Reading antibody mutations against Bacteroides NusG

A tryptophan on a loop, among aliphatic side chains and a few polar ones, marks this site on the antitermination protein NusG from Bacteroides. The binder is an antibody Fv with a heavy and a light chain.

Target sequence: MTSQDIKKQLKEPHFWNIVLTGQHAEPRTKAMLEAKGIITWLPLAPVRRQWGRILKEIHTPVIPRCVFVYISNEERNTLQKSYRLLQPEVILQELPDRCNQNK

Starting design: VH: EVQLVESGGGLVQPGRSLRLSCTASGFVLFIFAMSWVRQAPGKGLEWVAEIRNTADIIHTEYAESVKGRFTISRDDSKSIVYLQMNSLRTEDTALYYCTRMLLRLSFSSGLSTLGMAVWGKGTTVTVSS VL: DIQMTQSPSSVSASVGDRVTITCRASQSISSDLNWYQQKPGKAPKLLIYAANKLQSGVPSRFSGSGSGTDFTLTISSLQPEDFASYFCQQYYSNTLTFGGGTKVEME

Predicted complex (target, then binder):
Amino acid sequence: MTSQDIKKQLKEPHFWNIVLTGQHAEPRTKAMLEAKGIITWLPLAPVRRQWGRILKEIHTPVIPRCVFVYISNEERNTLQKSYRLLQPEVILQELPDRCNQNK
Amino acid sequence: EVQLVESGGGLVQPGRSLRLSCTASGFVLFIFAMSWVRQAPGKGLEWVAEIRNTADIIHTEYAESVKGRFTISRDDSKSIVYLQMNSLRTEDTALYYCTRMLLRLSFSSGLSTLGMAVWGKGTTVTVSS
Amino acid sequence: DIQMTQSPSSVSASVGDRVTITCRASQSISSDLNWYQQKPGKAPKLLIYAANKLQSGVPSRFSGSGSGTDFTLTISSLQPEDFASYFCQQYYSNTLTFGGGTKVEME
């Protein structure tokens, strides 16, 4: 992330959107978006699957095919060229702004 | 444009079955929880059933008055929600609405539903002899 | 199931009046309460969620308050389009329940 990118992010409003992915492509899509400097959220839940005699816990996307992104209008215009974007109709009461999500 | 269109209502005798359909358009059905709500003539609202897909697990809930008789299901590839109504009774007579739930996302509790933000126009079920 | 008791069952009011509708839950539901408006022949419309949060597109004259067991919907200055039935609904339980409704009608 360049100094210009940091400055731009600090001065621009950001909004939650949803990137629609292919089935089971959510983690890969999250990683690709984060590599572009986009703030993401992929909520996961533990799900137990029976494989033969083994009960394995797999962390599965809570909502299939959805990666949540916190993006500026400029980022939105760029992303919609490559992805279908959905507006969240949910209330994101516990999601902090970009700075508070710290990684 | 977001739309929910119910169909499959009609006049049936007690003890018979009907299947209602709710065709969804203008949104991606599989990310939302969906419900059926009914309203008897001149009466208030009664929630009937809810269905959601969370972490690849289908969850369903039913009002006590219909549990064991009604089954909610969905076909996300066709964007349709169904309500199979078996062993119908005269008290099941109502206008049946399909609804899409408003979702809440949180870091601590994950996905939950808040309320019924999108409604169809309803389909009428009349159960009488 | 959690029982929701609305009062009054009806109210006669004039344009400009302040109208207050109450809803009582049979057990604490925290703030997990919605308010809906329904006009004759139409589907219900979500007005308020989480007891006091206004749904998008709902006029600011509508407000909600309360937590626990006692909740209030207030219309600060009744408008002609506000003559309708109003329902509360809890979502604290996995089995959702509505109040019996309150009809707001022209005096």
């Amino acid at each position: 992330m360049t100094s210009q990118d940091i400055k731009k992010q600090l001065k621009e409003p950001h909004f939650w959107n949803i990137v629609l992915t292919g089935q089971h492509a959510e983690p890969r899509t999250k990683a690709m978006l984060e590599a572009k400097g986009i703030i993401t959220w992929l909520p996961l839940a533990p799900v137990r699957r029976q494989w033969g005699r083994i009960l394995k816990e797999i962390h599965t996307p809570v909502i299939p095919r959805c990666v949540f992104v916190y993006i500026s209008n400029e980022e939105r215009n760029t992303l919609q060229k490559s992805y279908r974007l959905l507006q969240p109709e949910v209330i994101l009461q516990e999601l902090p702004d970009r700075c508070n999500q710290n990684k | 444009e977001v739309q929910l269109v119910e169909s499959g209502g009609g006049l049936v005798q007690p003890g018979r079955s009907l299947r209602l359909s709710c065709t969804a358009s203008g949104f991606v059905l599989f990310i939302f929880a969906m419900s059926w709500v009914r309203q008897a003539p001149g009466k208030g609202l009664e929630w009937v059933a809810e269905i959601r897909n969370t972490a690849d697990i289908i969850h369903t809930e039913y009002a006590e008055s219909v549990k064991g008789r009604f089954t909610i299901s969905r076909d996300d590839s066709k964007s349709i929600v169904y309500l199979q109504m078996n062993s119908l009774r005269t008290e099941d007579t109502a206008l049946y609405y399909c609804t899409r739930m408003l979702l809440r996302l949180s870091f601590s509790s994950g996905l939950s539903t808040l309320g019924m933000a999108v409604w169809g126009k309803g389909t009428t079920v009349t159960v009488s002899s | 199931d959690i029982q929701m008791t609305q009062s009054p069952s009806s109210v006669s009011a004039s344009v400009g009046d302040r109208v207050t509708i109450t809803c009582r839950a049979s057990q604490s539901i925290s703030s997990d309460l919605n308010w809906y408006q329904q006009k004759p022949g139409k589907a219900p419309k979500l007005l308020i969620y989480a007891a006091n949060k206004l749904q998008s597109g709902v006029p600011s004259r509508f407000s909600g308050s309360g937590s626990g067991t006692d909740f209030t919907l207030t219309i600060s200055s009744l408008q002609p389009e506000d003559f309708a039935s109003y329902f509360c609904q809890q979502y604290y339980s996995n089995t959702l329940t509505f109040g019996g409704g309150t009809k707001v009608e022209m005096e």

All structures and binding effects here are computed predictions, and none is an experimental finding. Numbering runs sequentially along each chain. Each design is made from and compared with the incumbent, the best design so far, beginning with the starting one.

1. Q: What does heavy-chain A55F do in CDR-H2? A: It underperforms in silico and is dropped. Heavy-chain A55 rests against target T60 and forms a backbone hydrogen bond with target V62. The variant cannot be placed reliably, so crowding of this close approach by the ring is only an inference.

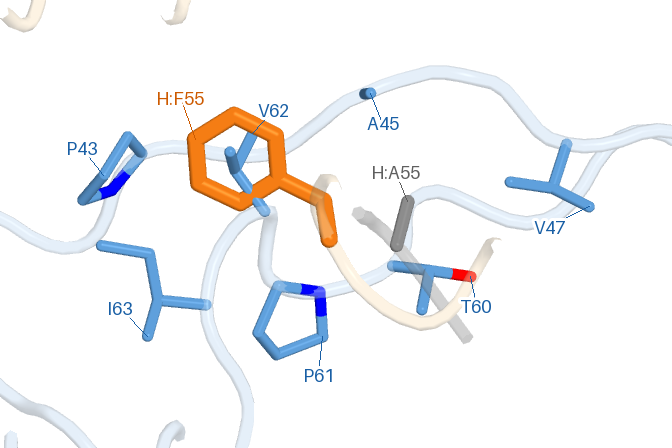
Heavy-chain A55F, overlaid on the earlier pose near target T60 and V62, with the old side chain gray, the new one orange and target residues blue. Throughout, dashed lines are the polar contacts of just the one model drawn; the text follows the consensus of the predictions, so the two can differ.

2. Q: How do heavy-chain I31L and D56K fare with light-chain Y49L? A: The calculation disfavors them, and the incumbent stays. Heavy-chain I31 contacts target I63 and C66, heavy-chain D56 meets target T60, and light-chain Y49, in the framework, grazes target Q93. No dependable pose emerges, and the effects of altered branching, reversed charge and a lost ring cannot be separated.

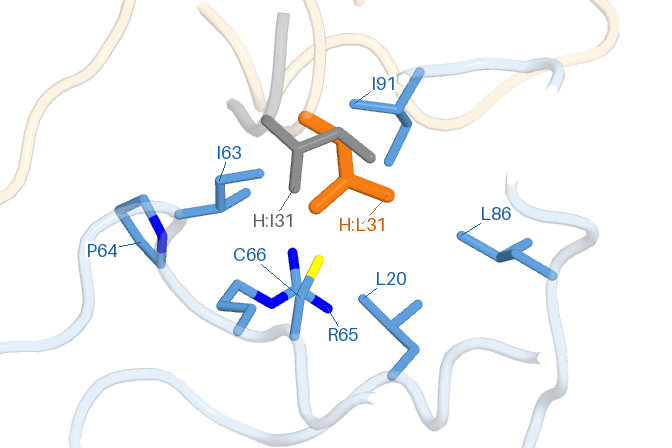
Heavy-chain I31L near target I63, P64 and C66.

3. Q: What follows from light-chain A50N in CDR-L2? A: It is predicted to be tolerated, with no real gain, and is not kept. Neither alanine nor the more polar asparagine touches the target consistently, which probably explains the indifference.

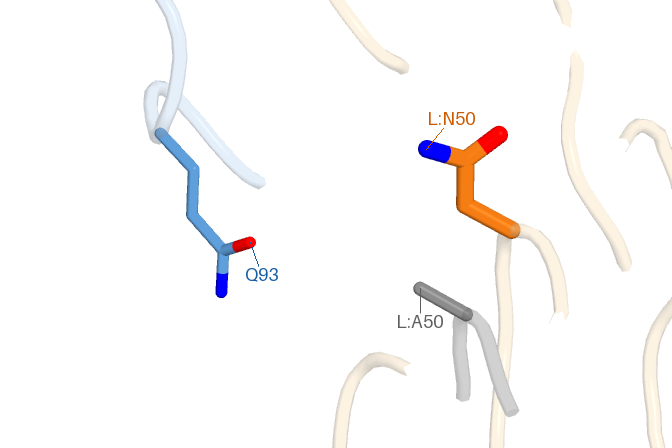
Light-chain A50N with target Q93.

4. Q: What about heavy-chain I31F in CDR-H1? A: This mutation is predicted to destabilize the complex and is set aside. The isoleucine lies against target I63 and C66, while the variant's position is uncertain. The patch may suit isoleucine's particular shape more than hydrophobic bulk in general.

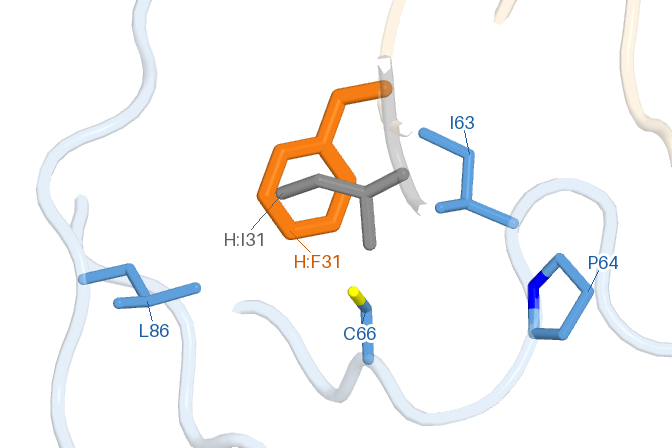
Heavy-chain I31F near target I63, C66 and L86.

5. Q: What comes of heavy-chain L103T and R104E with light-chain K53R? A: The design is computed to be about level with the incumbent, which remains. In CDR-H3, glancing contacts become closer: heavy-chain T103 meets target V90, and heavy-chain E104 lies against target I91 and Q93, hydrogen-bonding to the latter. Light-chain R53 just reaches target Q93. Contacts also appear elsewhere, though heavy-chain L111 leaves target I63. Added contacts need not improve predicted binding.

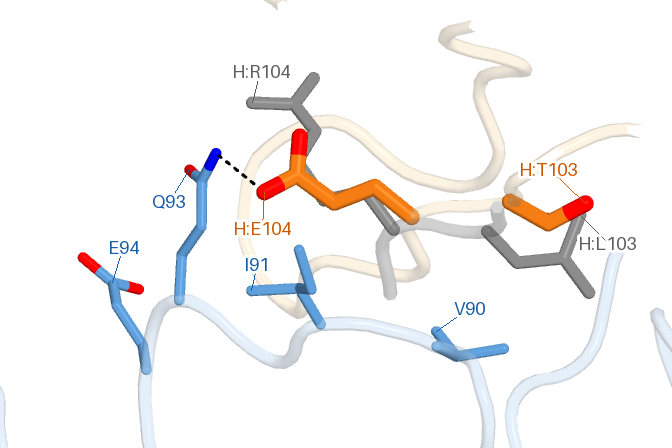
Heavy-chain R104E and L103T beside target V90, I91 and Q93.

6. Q: How does heavy-chain F30H fare in CDR-H1? A: It outperforms the incumbent in silico by a wide margin and replaces it. Histidine keeps phenylalanine's packing against target P64 and R65 and adds a hydrogen bond to the P64 backbone. Heavy-chain F32 also gains contact with target E89, and heavy-chain S106 with target Q93. Those gains appear in design 5 without net benefit, so the ring's hydrogen bond is the likelier cause.

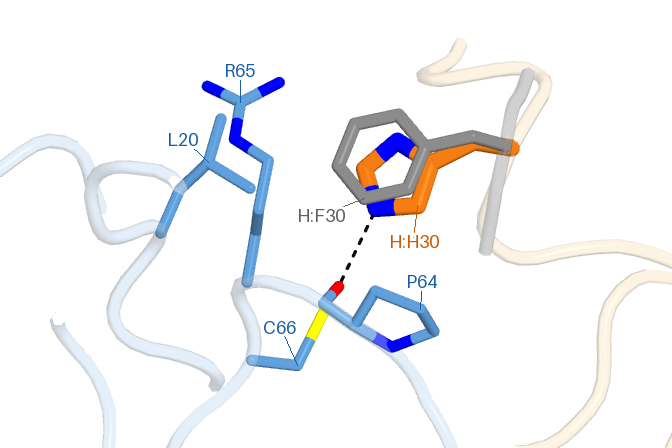
Heavy-chain F30H beside target P64 and R65.

7. Q: What do heavy-chain R104M, S106A and G110R do in CDR-H3? A: They are predicted to be advantageous and join F30H in the incumbent. Heavy-chain M104 keeps arginine's contact with target Q93 but not with I91. Heavy-chain A106 only brushes target Q93, where serine sits closer, and heavy-chain R110 newly grazes it. Heavy-chain S109 settles against target P43. The loop may be better seated, but no single mutation can take the credit.

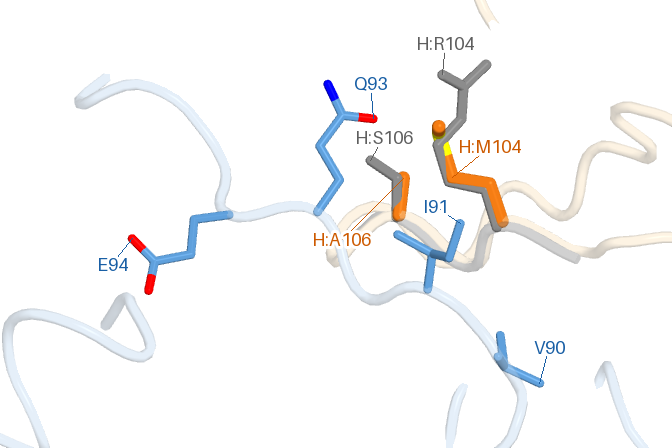
Heavy-chain R104M and S106A near target I91, Q93 and E94.

8. Q: What happens with heavy-chain F32M, R100K and R110S? A: The set is computed to be strongly unfavorable and is discarded. Target E89 loses its packing with heavy-chain F32 and its salt bridge with heavy-chain R100; the lysine, though still positive, scarcely reaches it. Heavy-chain S110 loses the light touch on target Q93. A new backbone hydrogen bond from heavy-chain V28 to target E89 does not compensate. Disruption around that glutamate is a plausible cause, although the mutations are not tested singly.

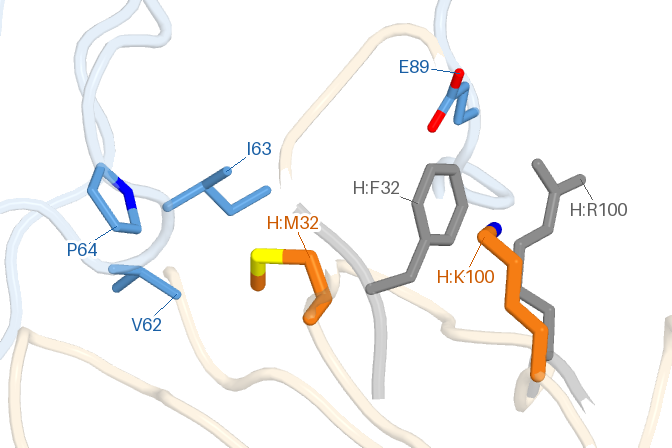
Heavy-chain F32M and R100K with target P64 and E89.

9. Q: What is the effect of heavy-chain A55W? A: It is predicted to be severely damaging, so alanine stays. No trustworthy arrangement replaces the contacts with target T60 and V62. As with phenylalanine, a large ring probably cannot fit where the backbones meet.

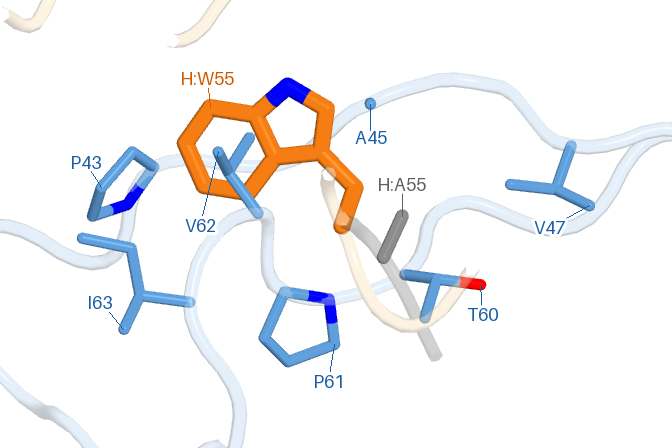
Heavy-chain A55W, overlaid on the earlier pose near target T60, P61 and V62.

10. Q: How do heavy-chain L105I, A106G and S109V compare with the incumbent? A: They underperform it badly in silico and are not kept. Heavy-chain L105 nestles against target W41, F68 and L92. Isoleucine retains W41 and the backbone hydrogen bonds to target I91 and Q93, but trades F68 and L92 for target P43 and V62. The other mutated positions keep their contacts, while heavy-chain F107 loses packing against target W41 and Q93. Branching nearer the backbone may spoil the fit, and glycine may loosen the loop.

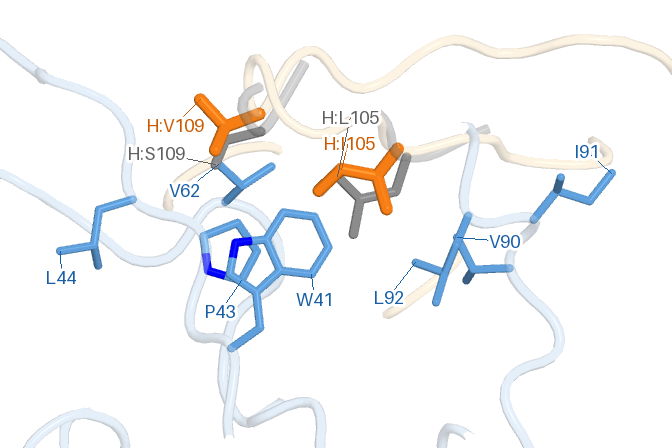
Heavy-chain L105I and S109V near target W41, P43 and L92.

11. Q: What does heavy-chain F107Y do in CDR-H3? A: The calculation finds little difference, and phenylalanine remains. The original ring contacts target W16, W41, Q93, E94 and L95. Tyrosine lies against target E94 and P96 and preserves the backbone hydrogen bond with Q93. Ring contact with the tryptophans thus seems dispensable at this position.

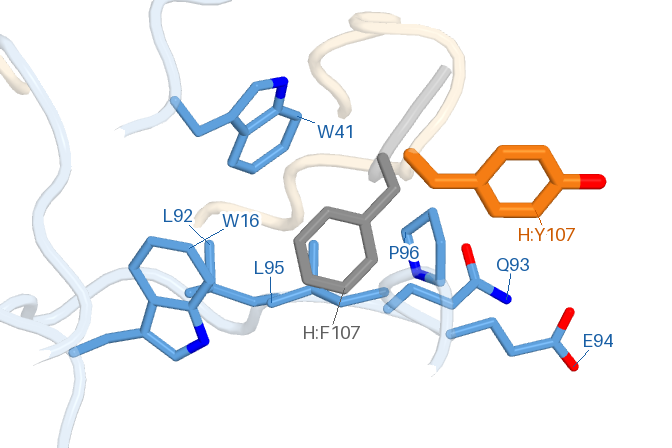
Heavy-chain F107Y near target W41, E94 and P96.

12. Q: What about heavy-chain D56P in CDR-H2? A: It is disfavored by the calculation and dropped. Aspartate rests on target T60 and P64, whereas proline meets target V47. Heavy-chain I57 loses its own contact with V47, and heavy-chain L111 leaves target I63. Proline's constrained backbone may reshape the loop.

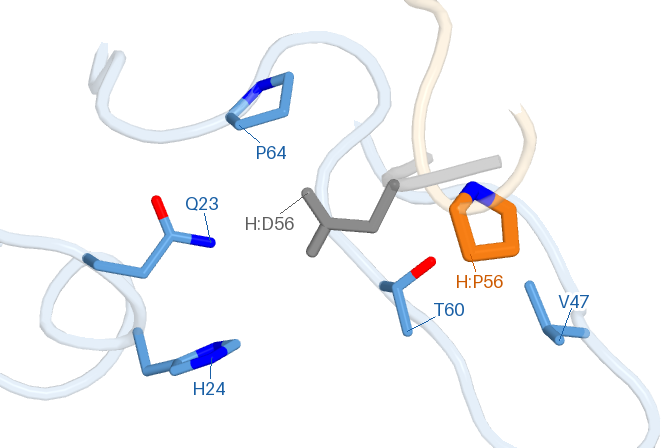
Heavy-chain D56P near target V47, T60 and P64.

13. Q: What follows from heavy-chain F32Y in CDR-H1? A: It is predicted to destabilize the complex greatly, and the incumbent stands. Phenylalanine lies against target E89, but the variant has no reliable placement to explain the loss. The added hydroxyl might crowd that glutamate or disturb its salt bridge with heavy-chain R100.

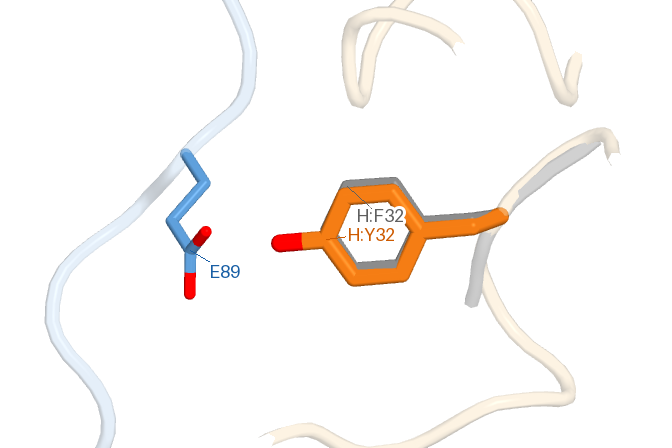
Heavy-chain F32Y, overlaid on the earlier pose beside target E89.

14. Q: What comes of heavy-chain I31W, N53K and A55Y? A: The calculation strongly disfavors the combination, and none is retained. In the incumbent, heavy-chain I31 meets target I63 and C66, heavy-chain N53 skims target V62 and P64, and heavy-chain A55 adjoins target T60 and V62. The variant's binding mode is unresolved. Crowding would fit the earlier aromatic mutations at positions 31 and 55, while lysine's part is unknown.

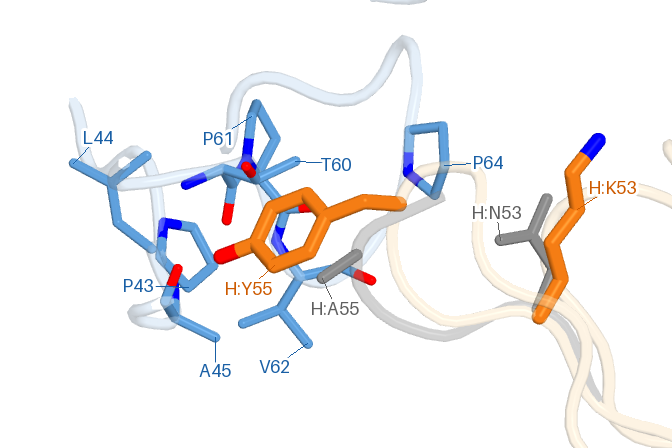
Heavy-chain A55Y and N53K, overlaid on the earlier pose near target T60, V62 and P64.

15. Q: How does heavy-chain F107H fare? A: It is predicted to be tolerated, roughly matching the incumbent without replacing it. Histidine touches target L95 and P96, giving up the tryptophan contacts and the backbone hydrogen bond with target Q93. As in design 11, heavy-chain L105 picks up target P43, which may offset the losses.

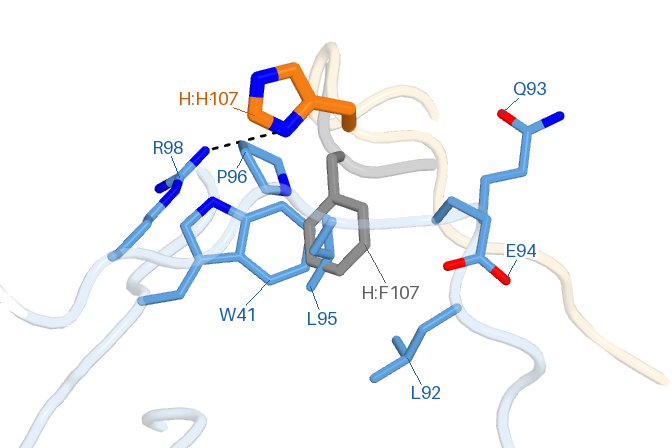
Heavy-chain F107H near target Q93, L95 and P96.

16. Q: What is the effect of heavy-chain I57Y in CDR-H2? A: It is computed to be unfavorable, so isoleucine stays. Tyrosine loses the contact with target V47 and finds no lasting substitute, while heavy-chain A55 parts from target T60 and V62. New salt bridges link heavy-chain D56 to target R49 and light-chain D32 to target K103, but apparently cannot repay the lost packing and backbone pairing.

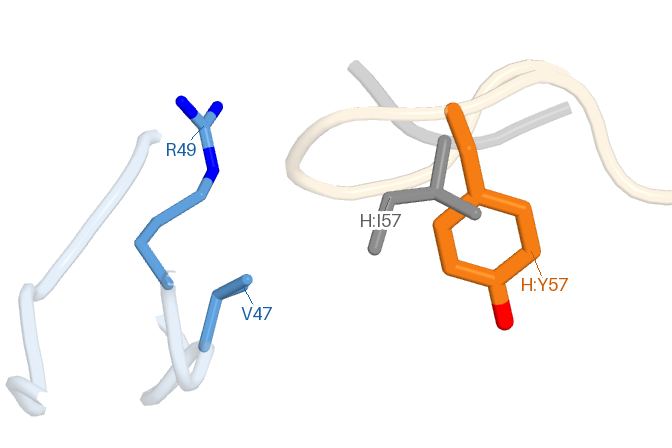
Heavy-chain I57Y beside target V47 and R49.

The best overall is design 7, carrying heavy-chain F30H, R104M, S106A and G110R. It far outperforms the starting design in silico, and its interface is predicted with moderate confidence.

Final design: VH: EVQLVESGGGLVQPGRSLRLSCTASGFVLHIFAMSWVRQAPGKGLEWVAEIRNTADIIHTEYAESVKGRFTISRDDSKSIVYLQMNSLRTEDTALYYCTRMLLMLAFSSRLSTLGMAVWGKGTTVTVSS VL: DIQMTQSPSSVSASVGDRVTITCRASQSISSDLNWYQQKPGKAPKLLIYAANKLQSGVPSRFSGSGSGTDFTLTISSLQPEDFASYFCQQYYSNTLTFGGGTKVEME

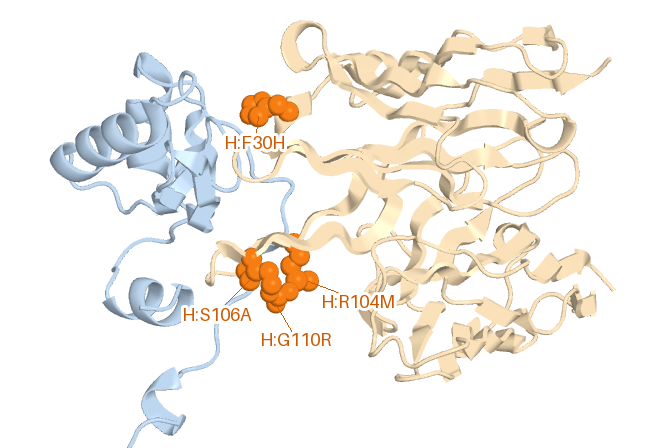
The whole final complex, with the target pale blue, the binder pale orange and side chains that differ from the start as orange spheres.

The predictions favor an interface carried mostly by the heavy chain. Along target T60 to C66, they prefer heavy-chain H30, a ring that both packs and hydrogen-bonds, with aliphatic I31 beside it and small A55 where the backbones pair. Heavy-chain I57 supplies an aliphatic partner for target V47. At target E89, they favor the plain ring of heavy-chain F32 together with the salt bridge from heavy-chain R100.

In the favored model, CDR-H3 pairs its backbone with target I91 and Q93 and sets heavy-chain L105 against target W41, F68 and L92. Heavy-chain M104, A106 and R110 are supported only as a group, and heavy-chain position 107 accepts phenylalanine, tyrosine or histidine. On the heavy chain, the predictions argue against aromatic bulk at positions 31, 55 and 57, proline at 56 and tyrosine at 32. Even the conservative-looking R100K and L105I deserve caution, since each belongs to a design that the calculation strongly disfavors.